One of two neighbouring glutamates gives this binding site its character: an acidic side chain at the end of a helix, with greasy residues on one side and arginines and a lysine close by. The target is a LysR-family transcriptional regulator from Pseudomonadota, a bacterial DNA-binding protein; the sequence shown may be only one domain of it. The binder is a nanobody, numbered sequentially along its chain.

Target: MECRHLRCLLAVAEELHFARAAERLHIEQSPLSRAIKELEADLGEQLFVHTSRSTRLTRAGKLFLEHVPRVSARTPASFVPRIWHGSNVTA

Starting design: QVQLVESGGGLVQPGRSLRLSCAASGYDVSDAVLAWYRQAPGKQRELVASITILGTTNYADSVKGRFTISRDNGKNTVYLQMNSLKPEDTAVYYCNVDRDNYWGQGTQVTVSS

A model of the two together, with the target as the first chain:
Amino acid sequence: MECRHLRCLLAVAEELHFARAAERLHIEQSPLSRAIKELEADLGEQLFVHTSRSTRLTRAGKLFLEHVPRVSARTPASFVPRIWHGSNVTA
Amino acid sequence: QVQLVESGGGLVQPGRSLRLSCAASGYDVSDAVLAWYRQAPGKQRELVASITILGTTNYADSVKGRFTISRDNGKNTVYLQMNSLKPEDTAVYYCNVDRDNYWGQGTQVTVSS
Repeated sequence: MECRHLRCLLAVAEELHFARAAERLHIEQSPLSRAIKELEADLGEQLFVHTSRSTRLTRAGKLFLEHVPRVSARTPASFVPRIWHGSNVTA
Repeated sequence: QVQLVESGGGLVQPGRSLRLSCAASGYDVSDAVLAWYRQAPGKQRELVASITILGTTNYADSVKGRFTISRDNGKNTVYLQMNSLKPEDTAVYYCNVDRDNYWGQGTQVTVSS
């Protein structure tokens, strides 16, 4: 959940398009959307605004991503959740 | 209200270089996926290069290693450096901002002996 949410966030931020981000991650769009909604609920902030033609970062999303780059994609997909329990990737 | 102005196109010999520029107004290029597309006569428009807000680039196979997309957020401008040009690169090149939402008018690039 922890590294998975970060990877989902970065993919949507890269693509600014949920379907394309899901394709990049090799998952369905529904689980991707759910992962982003879970992250937003945990943060208490919306990170994306979605219209019929566009996906955009909110101000909170931009600020959050600025802090995330300090924790680059150092975690492999196969990394067990243990990787951040001591340091937690609290974005 | 969003305006995209391409420049830098022209007629050049094979093997030469051109740099395309696209100056945006009414939109902050740091907030969107940026791309260059091209369309040759009688062909469908195709993606040439894209760059994300995180700086990740993607290129059509036909231009990899020869073309470079970049952006200057301070000048609100996106660039396409085109090296080692081939006759097959002849097309109208379009600047694109925010996926399908905003397009420039196009600039002609012709590579011919």

That glutamate is target E15, and its neighbour is E14. In the starting design, binder R99 in CDR3 forms a salt bridge with E15, while T52 and T56 in CDR2 hydrogen-bond to E14. I53 in CDR2 rests against target A13 and L57. D31 in CDR1 pairs with K62, and D98 in CDR3 with R56.

Both the structures and the binding verdicts here are computed; nobody has measured them. Each mutant carries one or more mutations and is compared with the reference, the best design so far. A mutant that comes out ahead becomes the new reference.

### Y27N, D31L, I53N, T56G

What happens when CDR1 takes Y27N and D31L while CDR2 takes I53N and T56G?

Predicted affinity decreases sharply, and the reference stays. Y27 hydrogen-bonds to target R56, D31 pairs with K62, I53 covers A13 and L57, and T56 hydrogen-bonds to E14. The mutant has no reliable predicted placement. A likely reason is that polar N53 suits the greasy A13 and L57 poorly, though four mutations share the result.

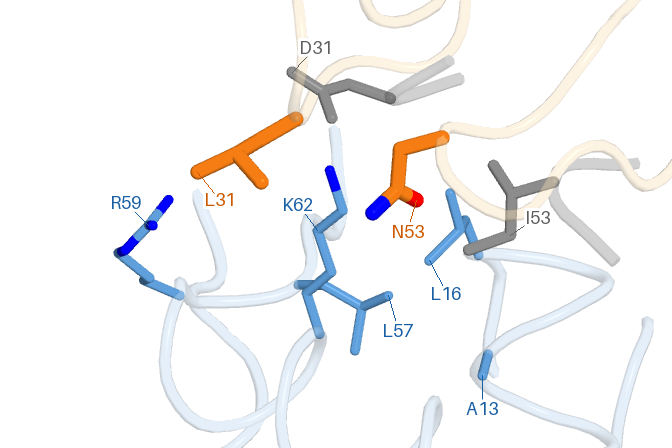
Mutations D31L and I53N near target A13, L16, L57, R59 and K62, with old side chains gray, new ones orange and target residues blue. Each close-up shows one of several predicted models, with close polar atoms joined by dashes; a bond that most other predictions lack is treated as absent in the text.

### V33I, N58K

Does V33I in CDR1, together with N58K in CDR2, help or hurt?

The mutant comes out ahead in the prediction, and both mutations carry forward. V33 touches target L16; I33 leans on E15 instead, and the unchanged L54 gains contact with A13. Neither N58 nor K58 has a steady partner. Isoleucine's larger greasy surface may help, but the pair is not separated.

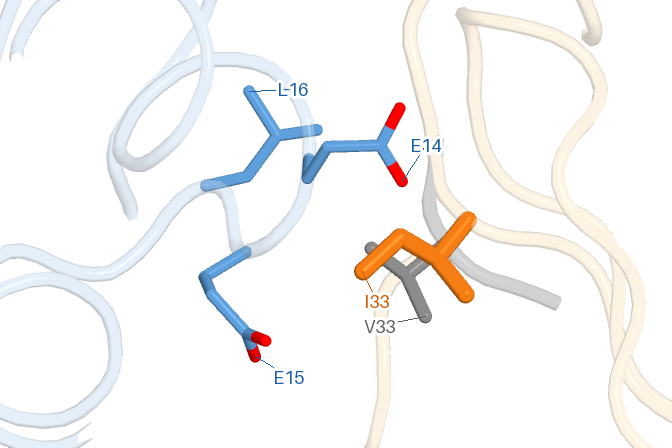
V33I beside target E14, E15 and L16.

### T52R, I53W, N101E

Can larger or charged side chains improve CDR2 and CDR3, through T52R, I53W and N101E?

These mutations are expected to reduce affinity greatly, so the reference is unchanged. T52 hydrogen-bonds to target E14, I53 covers A13, L16 and L57, and N101 lies at the edge of R53 and S54. The mutant's pose is unresolved. R52 should attract E14 by charge, so charge does not explain the loss; tryptophan's bulk at 53 may.

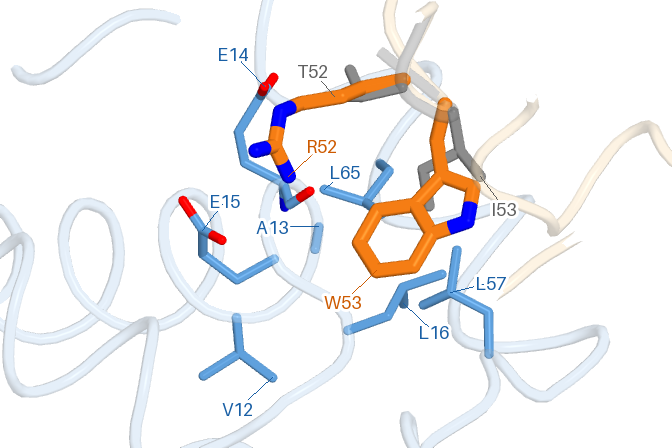
I53W and T52R, laid onto the reference's pose, with target V12, A13, E14, E15, L16, L57 and L65.

### D31H, T52K, R99E, N101Y

What if charges are redrawn across three loops with D31H, T52K and R99E, and N101Y is added?

The mutant comes out far behind in the prediction and is not kept. In the reference, D31 bridges target K62, T52 hydrogen-bonds to E14, and R99 both bridges E15 and hydrogen-bonds to its backbone. None of this is recovered with confidence. R99E probably matters, since it sets a negative charge against E15, but the other three changes may contribute.

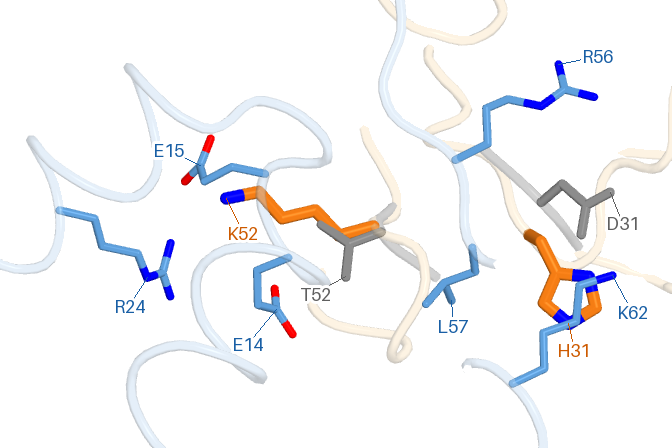
D31H and T52K, laid onto the reference's pose, with target E14, E15, R24, R56, L57 and K62.

### I53V, L54Y, T56S

How does CDR2 respond to three closely spaced mutations, I53V, L54Y and T56S?

A large drop in predicted affinity follows, and the reference stands. I53 covers target A13, L16 and L57; L54 sits against A13 and E14; T56 hydrogen-bonds to E14. V53 is still greasy and S56 still has a hydroxyl, so L54Y is the least conservative swap. Its bulky ring may fit poorly, but no variant isolates it.

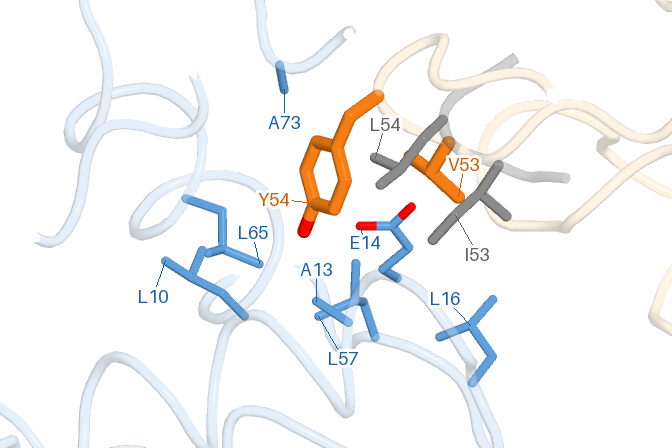
L54Y and I53V near target L10, A13, E14, L16, L57, L65 and A73.

### S30D, A32S, N101D

Do small polar or acidic changes at the rim, S30D, A32S and N101D, pay off?

Affinity is predicted to be lower, though not drastically, and the mutations are dropped. D30 keeps only the slight contact that S30 has with target K62. S32 loses a faint touch on L16, and D101 loses the one N101 has with R53 and S54. These are weak contacts, so they explain little. The negative charge of D101 does not secure R53 in the model.

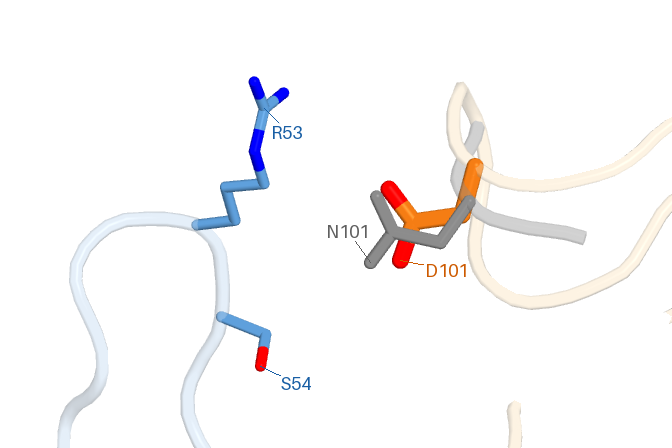
N101D beside target R53 and S54.

### T52Y, L54N, R99E

What do T52Y and L54N in CDR2 do alongside R99E in CDR3?

They are expected to reduce affinity severely, and the reference remains. T52 hydrogen-bonds to target E14, L54 rests on A13 and E14, and R99 bridges E15. No dependable interface replaces them. Like charges facing each other at E99 and E15 are a reasonable explanation, with the CDR2 mutations possibly adding to the damage.

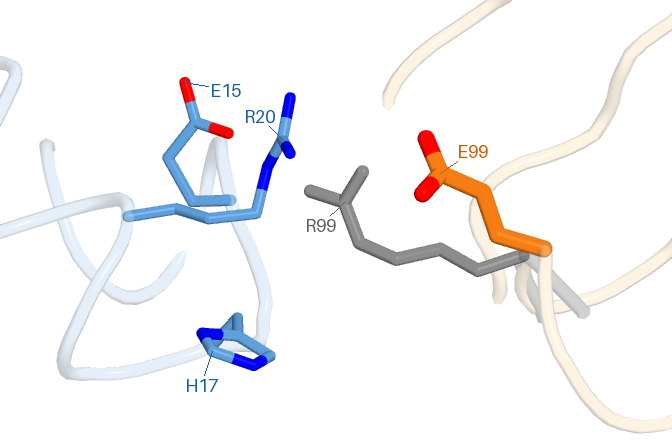
R99E, laid onto the reference's pose, with target E15, H17 and R20.

### S30L, D31Y, T56K, R99K

If R99K keeps the positive charge, can the design absorb S30L, D31Y and T56K as well?

Predicted affinity falls a long way, and nothing is carried forward. D31 bridges target K62, T56 hydrogen-bonds to E14, and R99 holds E15 through its charge and a hydrogen bond to the backbone. The mutant's placement is uncertain. K99 could still attract E15, so the contacts alone do not reveal which mutation does the harm.

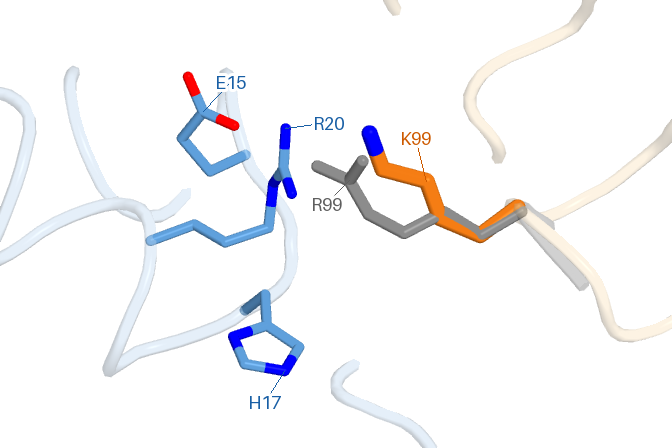
R99K, laid onto the reference's pose, with target E15, H17 and R20.

### T52L, D98L, N101I

What if three polar residues turn greasy: T52L, D98L and N101I?

The mutant lands far behind the reference in the prediction. T52 hydrogen-bonds to target E14, D98 hydrogen-bonds to S54, and N101 lies near R53 and S54. Leucine and isoleucine side chains cannot make hydrogen bonds, which probably counts here, though the model is too unsure to say which position matters most.

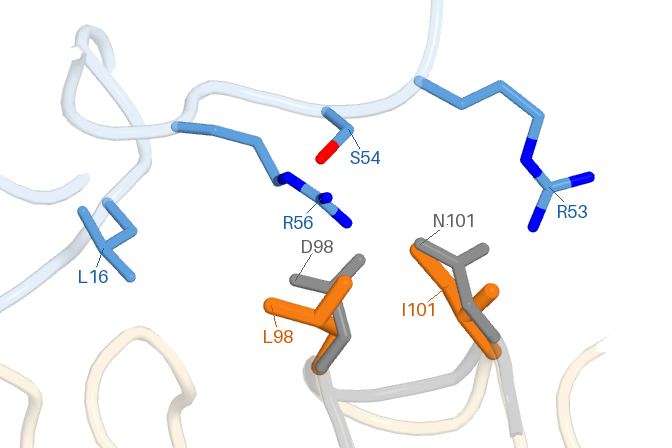
N101I and D98L, laid onto the reference's pose, with target L16, R53, S54 and R56.

### D31Y, T52S

Can an aromatic ring replace a charge in CDR1, with D31Y, while T52S trims CDR2?

This pair comes out behind in the prediction, by a moderate margin, and the reference stays. D31's salt bridge with target K62 gives way to Y31, which covers L57, K62 and E66 and hydrogen-bonds to E66. S52 keeps the contact and hydrogen bond with E14. The new contacts look favourable, so they do not explain the deficit.

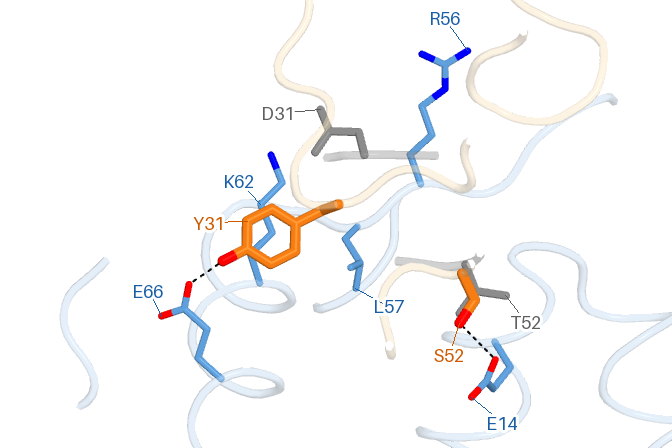
D31Y and T52S near target E14, R56, L57, K62 and E66.

### D31Y, I51V, T52S

Does adding I51V to D31Y and T52S change the verdict?

It does: predicted affinity increases over the reference, and all three mutations are kept. Y31 now lies across target L57, R59 and K62, while S52 still hydrogen-bonds to E14. I33 gains L16, although I53 loses L57. Since I51V is the only difference from the previous mutant, it tips the balance in this setting. Neither I51 nor V51 has a steady target contact, so any effect is probably indirect.

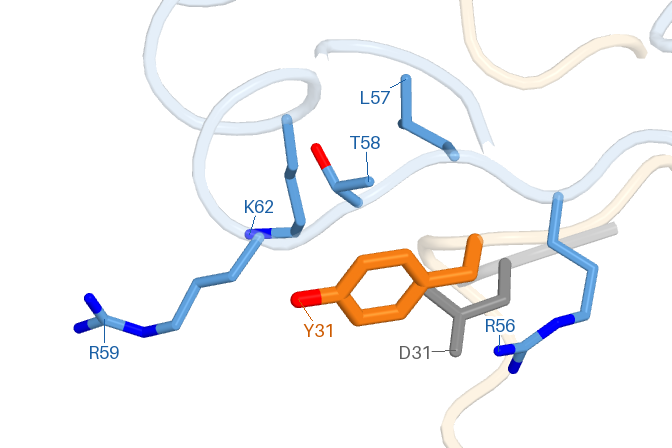
D31Y near target R56, L57, T58, R59 and K62.

### S52D, L54M, T56V

How does CDR2 fare with S52D, L54M and T56V?

A steep loss of affinity is predicted, and the reference holds. S52 and T56 both hydrogen-bond to target E14, while L54 sits on A13 and E14. The mutant offers no trustworthy pose. M54 remains greasy; D52, by contrast, brings a negative charge towards E14, and repulsion is a plausible cause. V56 also gives up a hydroxyl.

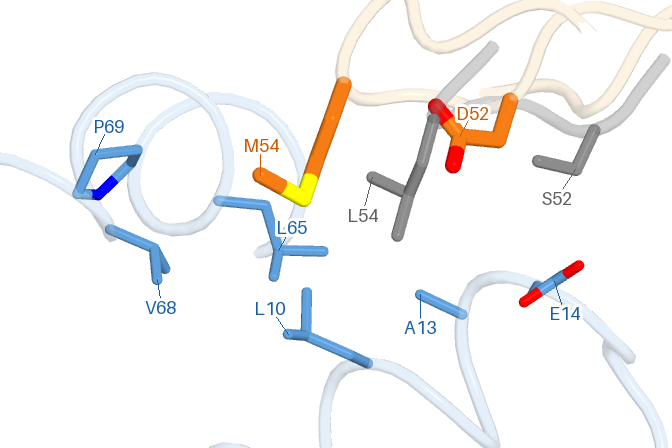
L54M and S52D near target L10, A13, E14, L65, V68 and P69.

### S52R, L54Y, T56D

Would S52R offset the acid introduced by T56D, with L54Y between them?

The prediction puts this mutant far behind, so no change is kept. S52 and T56 hydrogen-bond to target E14, and L54 touches A13 and E14. R52 could attract E14, but D56 would tend to repel it. That conflict may contribute, as may the bulkier Y54; the three are not tested apart.

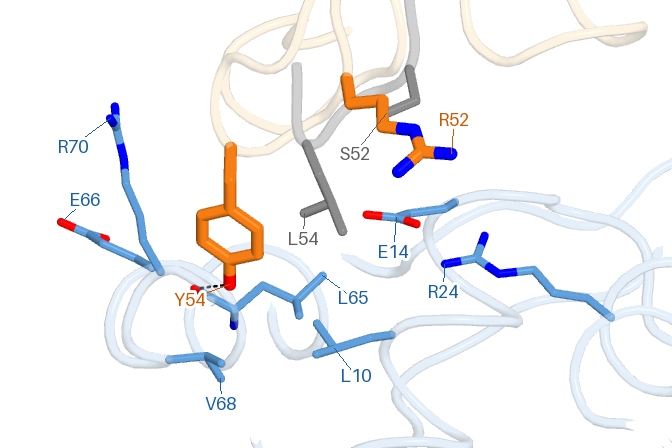
L54Y and S52R near target L10, E14, R24, L65, E66, V68 and R70.

### S30A, I33M, S52I, R99P

What follows from S30A and I33M in CDR1, S52I in CDR2 and R99P in CDR3?

Affinity is expected to fall heavily, leaving the reference in place. I33 covers target E15 and L16, S52 hydrogen-bonds to E14, and R99 bridges E15. Proline has no charge to offer E15, which is a likely part of the loss. S30 has only a marginal contact with K62, and M33 is still greasy.

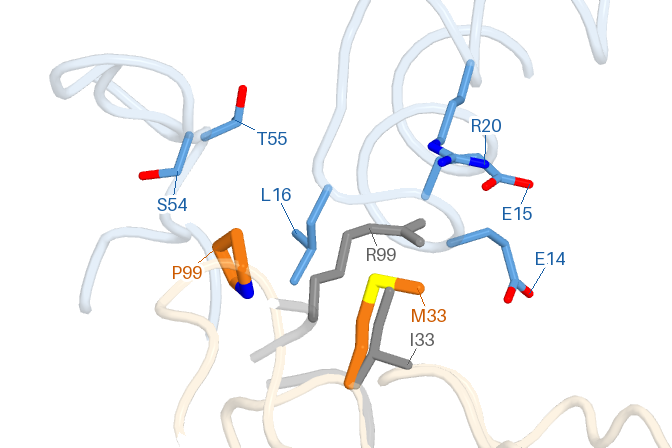
R99P and I33M, laid onto the reference's pose, with target E14, E15, L16, R20, S54 and T55.

### Y31G, I33K, R99Y, D100G

Can the interface survive Y31G, I33K, R99Y and D100G together?

Not according to the prediction, which places the mutant far below the reference. Y31 covers target L57, R59 and K62, I33 meets E15 and L16, and R99 bridges E15; D100 has no steady contact. Y99 lacks arginine's positive charge, a probable weakness opposite E15, but G31 and K33 alter the site too.

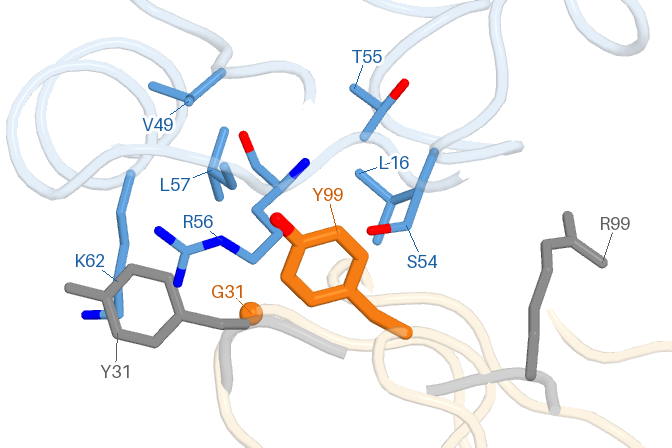
R99Y and Y31G, laid onto the reference's pose, with target L16, V49, S54, T55, R56, L57 and K62.

### S30K, Y31Q, I33P, S52Y

What if CDR1 takes S30K, Y31Q and I33P, and CDR2 takes S52Y?

Predicted affinity drops by a wide margin, and the reference is retained. S30 just reaches target K62, Y31 lies across L57, R59 and K62, I33 meets E15 and L16, and S52 hydrogen-bonds to E14. Q31 has no aromatic ring to cover that patch, which may weaken it. The other three mutations cannot be ruled out.

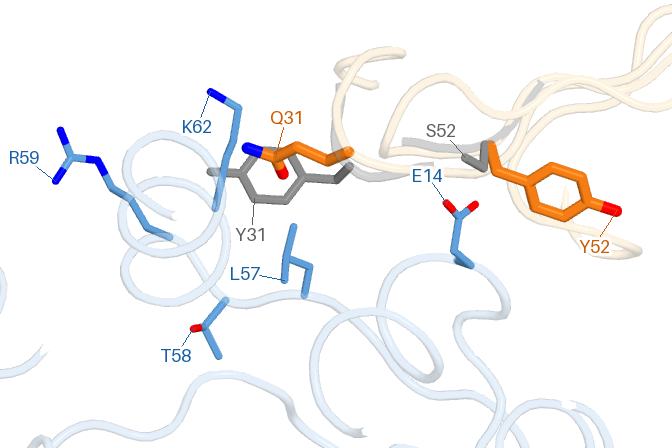
Y31Q and S52Y, laid onto the reference's pose, with target E14, L57, T58, R59 and K62.

### A32G, L34M, I53V, D100E

Do four conservative mutations, A32G, L34M, I53V and D100E, make a difference?

They are expected to enhance affinity, and all four join the reference. D100 has no steady partner, whereas E100 hydrogen-bonds to target S54 and bridges R56. Glutamate's extra length plausibly allows this. V53 touches A13, L16 and L57 only lightly, G32 resembles A32, and position 34 makes no steady contact. The gain still belongs to the group.

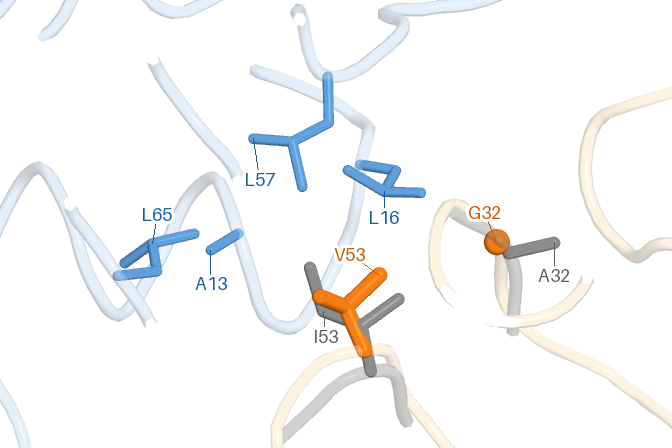
I53V and A32G near target A13, L16, L57 and L65.

### Y31E, V53W

Is there room for V53W if Y31E restores an acid in CDR1?

The mutant comes out far behind in the prediction, so the reference stands. Y31 covers target L57, R59 and K62, and V53 lightly touches A13, L16 and L57. E31 could attract R59 and K62, so its charge is not an obvious fault. Tryptophan's bulk at 53 is a plausible one, but the two mutations are not separated.

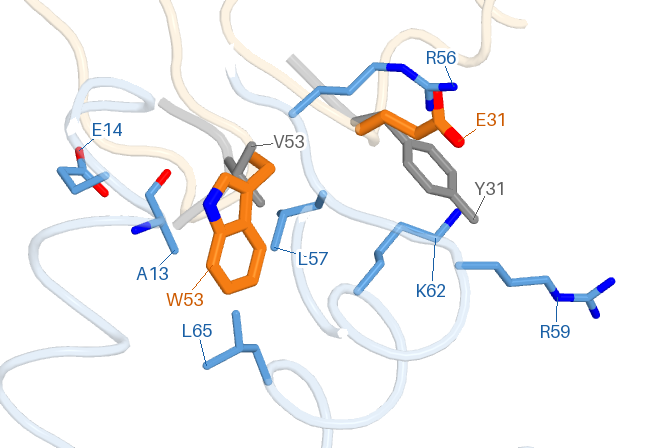
V53W and Y31E near target A13, E14, R56, L57, R59, K62 and L65.

### The best design and what the site wants

The last reference is the best design overall, with predicted affinity far above the starting design's. It carries D31Y, A32G, V33I, L34M, I51V, T52S, I53V, N58K and D100E.

Final design: QVQLVESGGGLVQPGRSLRLSCAASGYDVSYGIMAWYRQAPGKQRELVASVSVLGTTKYADSVKGRFTISRDNGKNTVYLQMNSLKPEDTAVYYCNVDRENYWGQGTQVTVSS

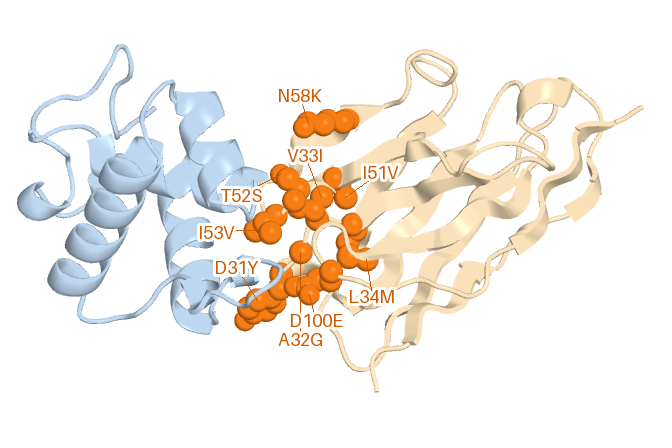
The whole final complex, target pale blue and binder pale orange, with side chains that differ from the starting design as orange spheres.

The predictions favor a positive residue facing target E15. R99 fills that role throughout, and every mutant that replaces it fails, even with lysine, though always alongside other mutations. Facing E14, they favor small hydroxyl side chains: serine or threonine at 52, and threonine at 56. Acidic, greasy or bulky replacements at 52 appear only in failing mutants, as do arginine and lysine.

Greasy side chains suit the surface around A13, L16 and L57. I33 and L54 serve there, and V53 is accepted in the best design; tryptophan at 53 is best avoided, since both mutants carrying it fail. At 31, tyrosine can cover L57, R59 and K62, but its benefit depends on the accompanying mutations. An acid at 100 long enough to reach R56 and S54 looks useful, though E100 is never tested alone. Finally, position 51 is a reminder that a residue without steady target contact can still sway a prediction.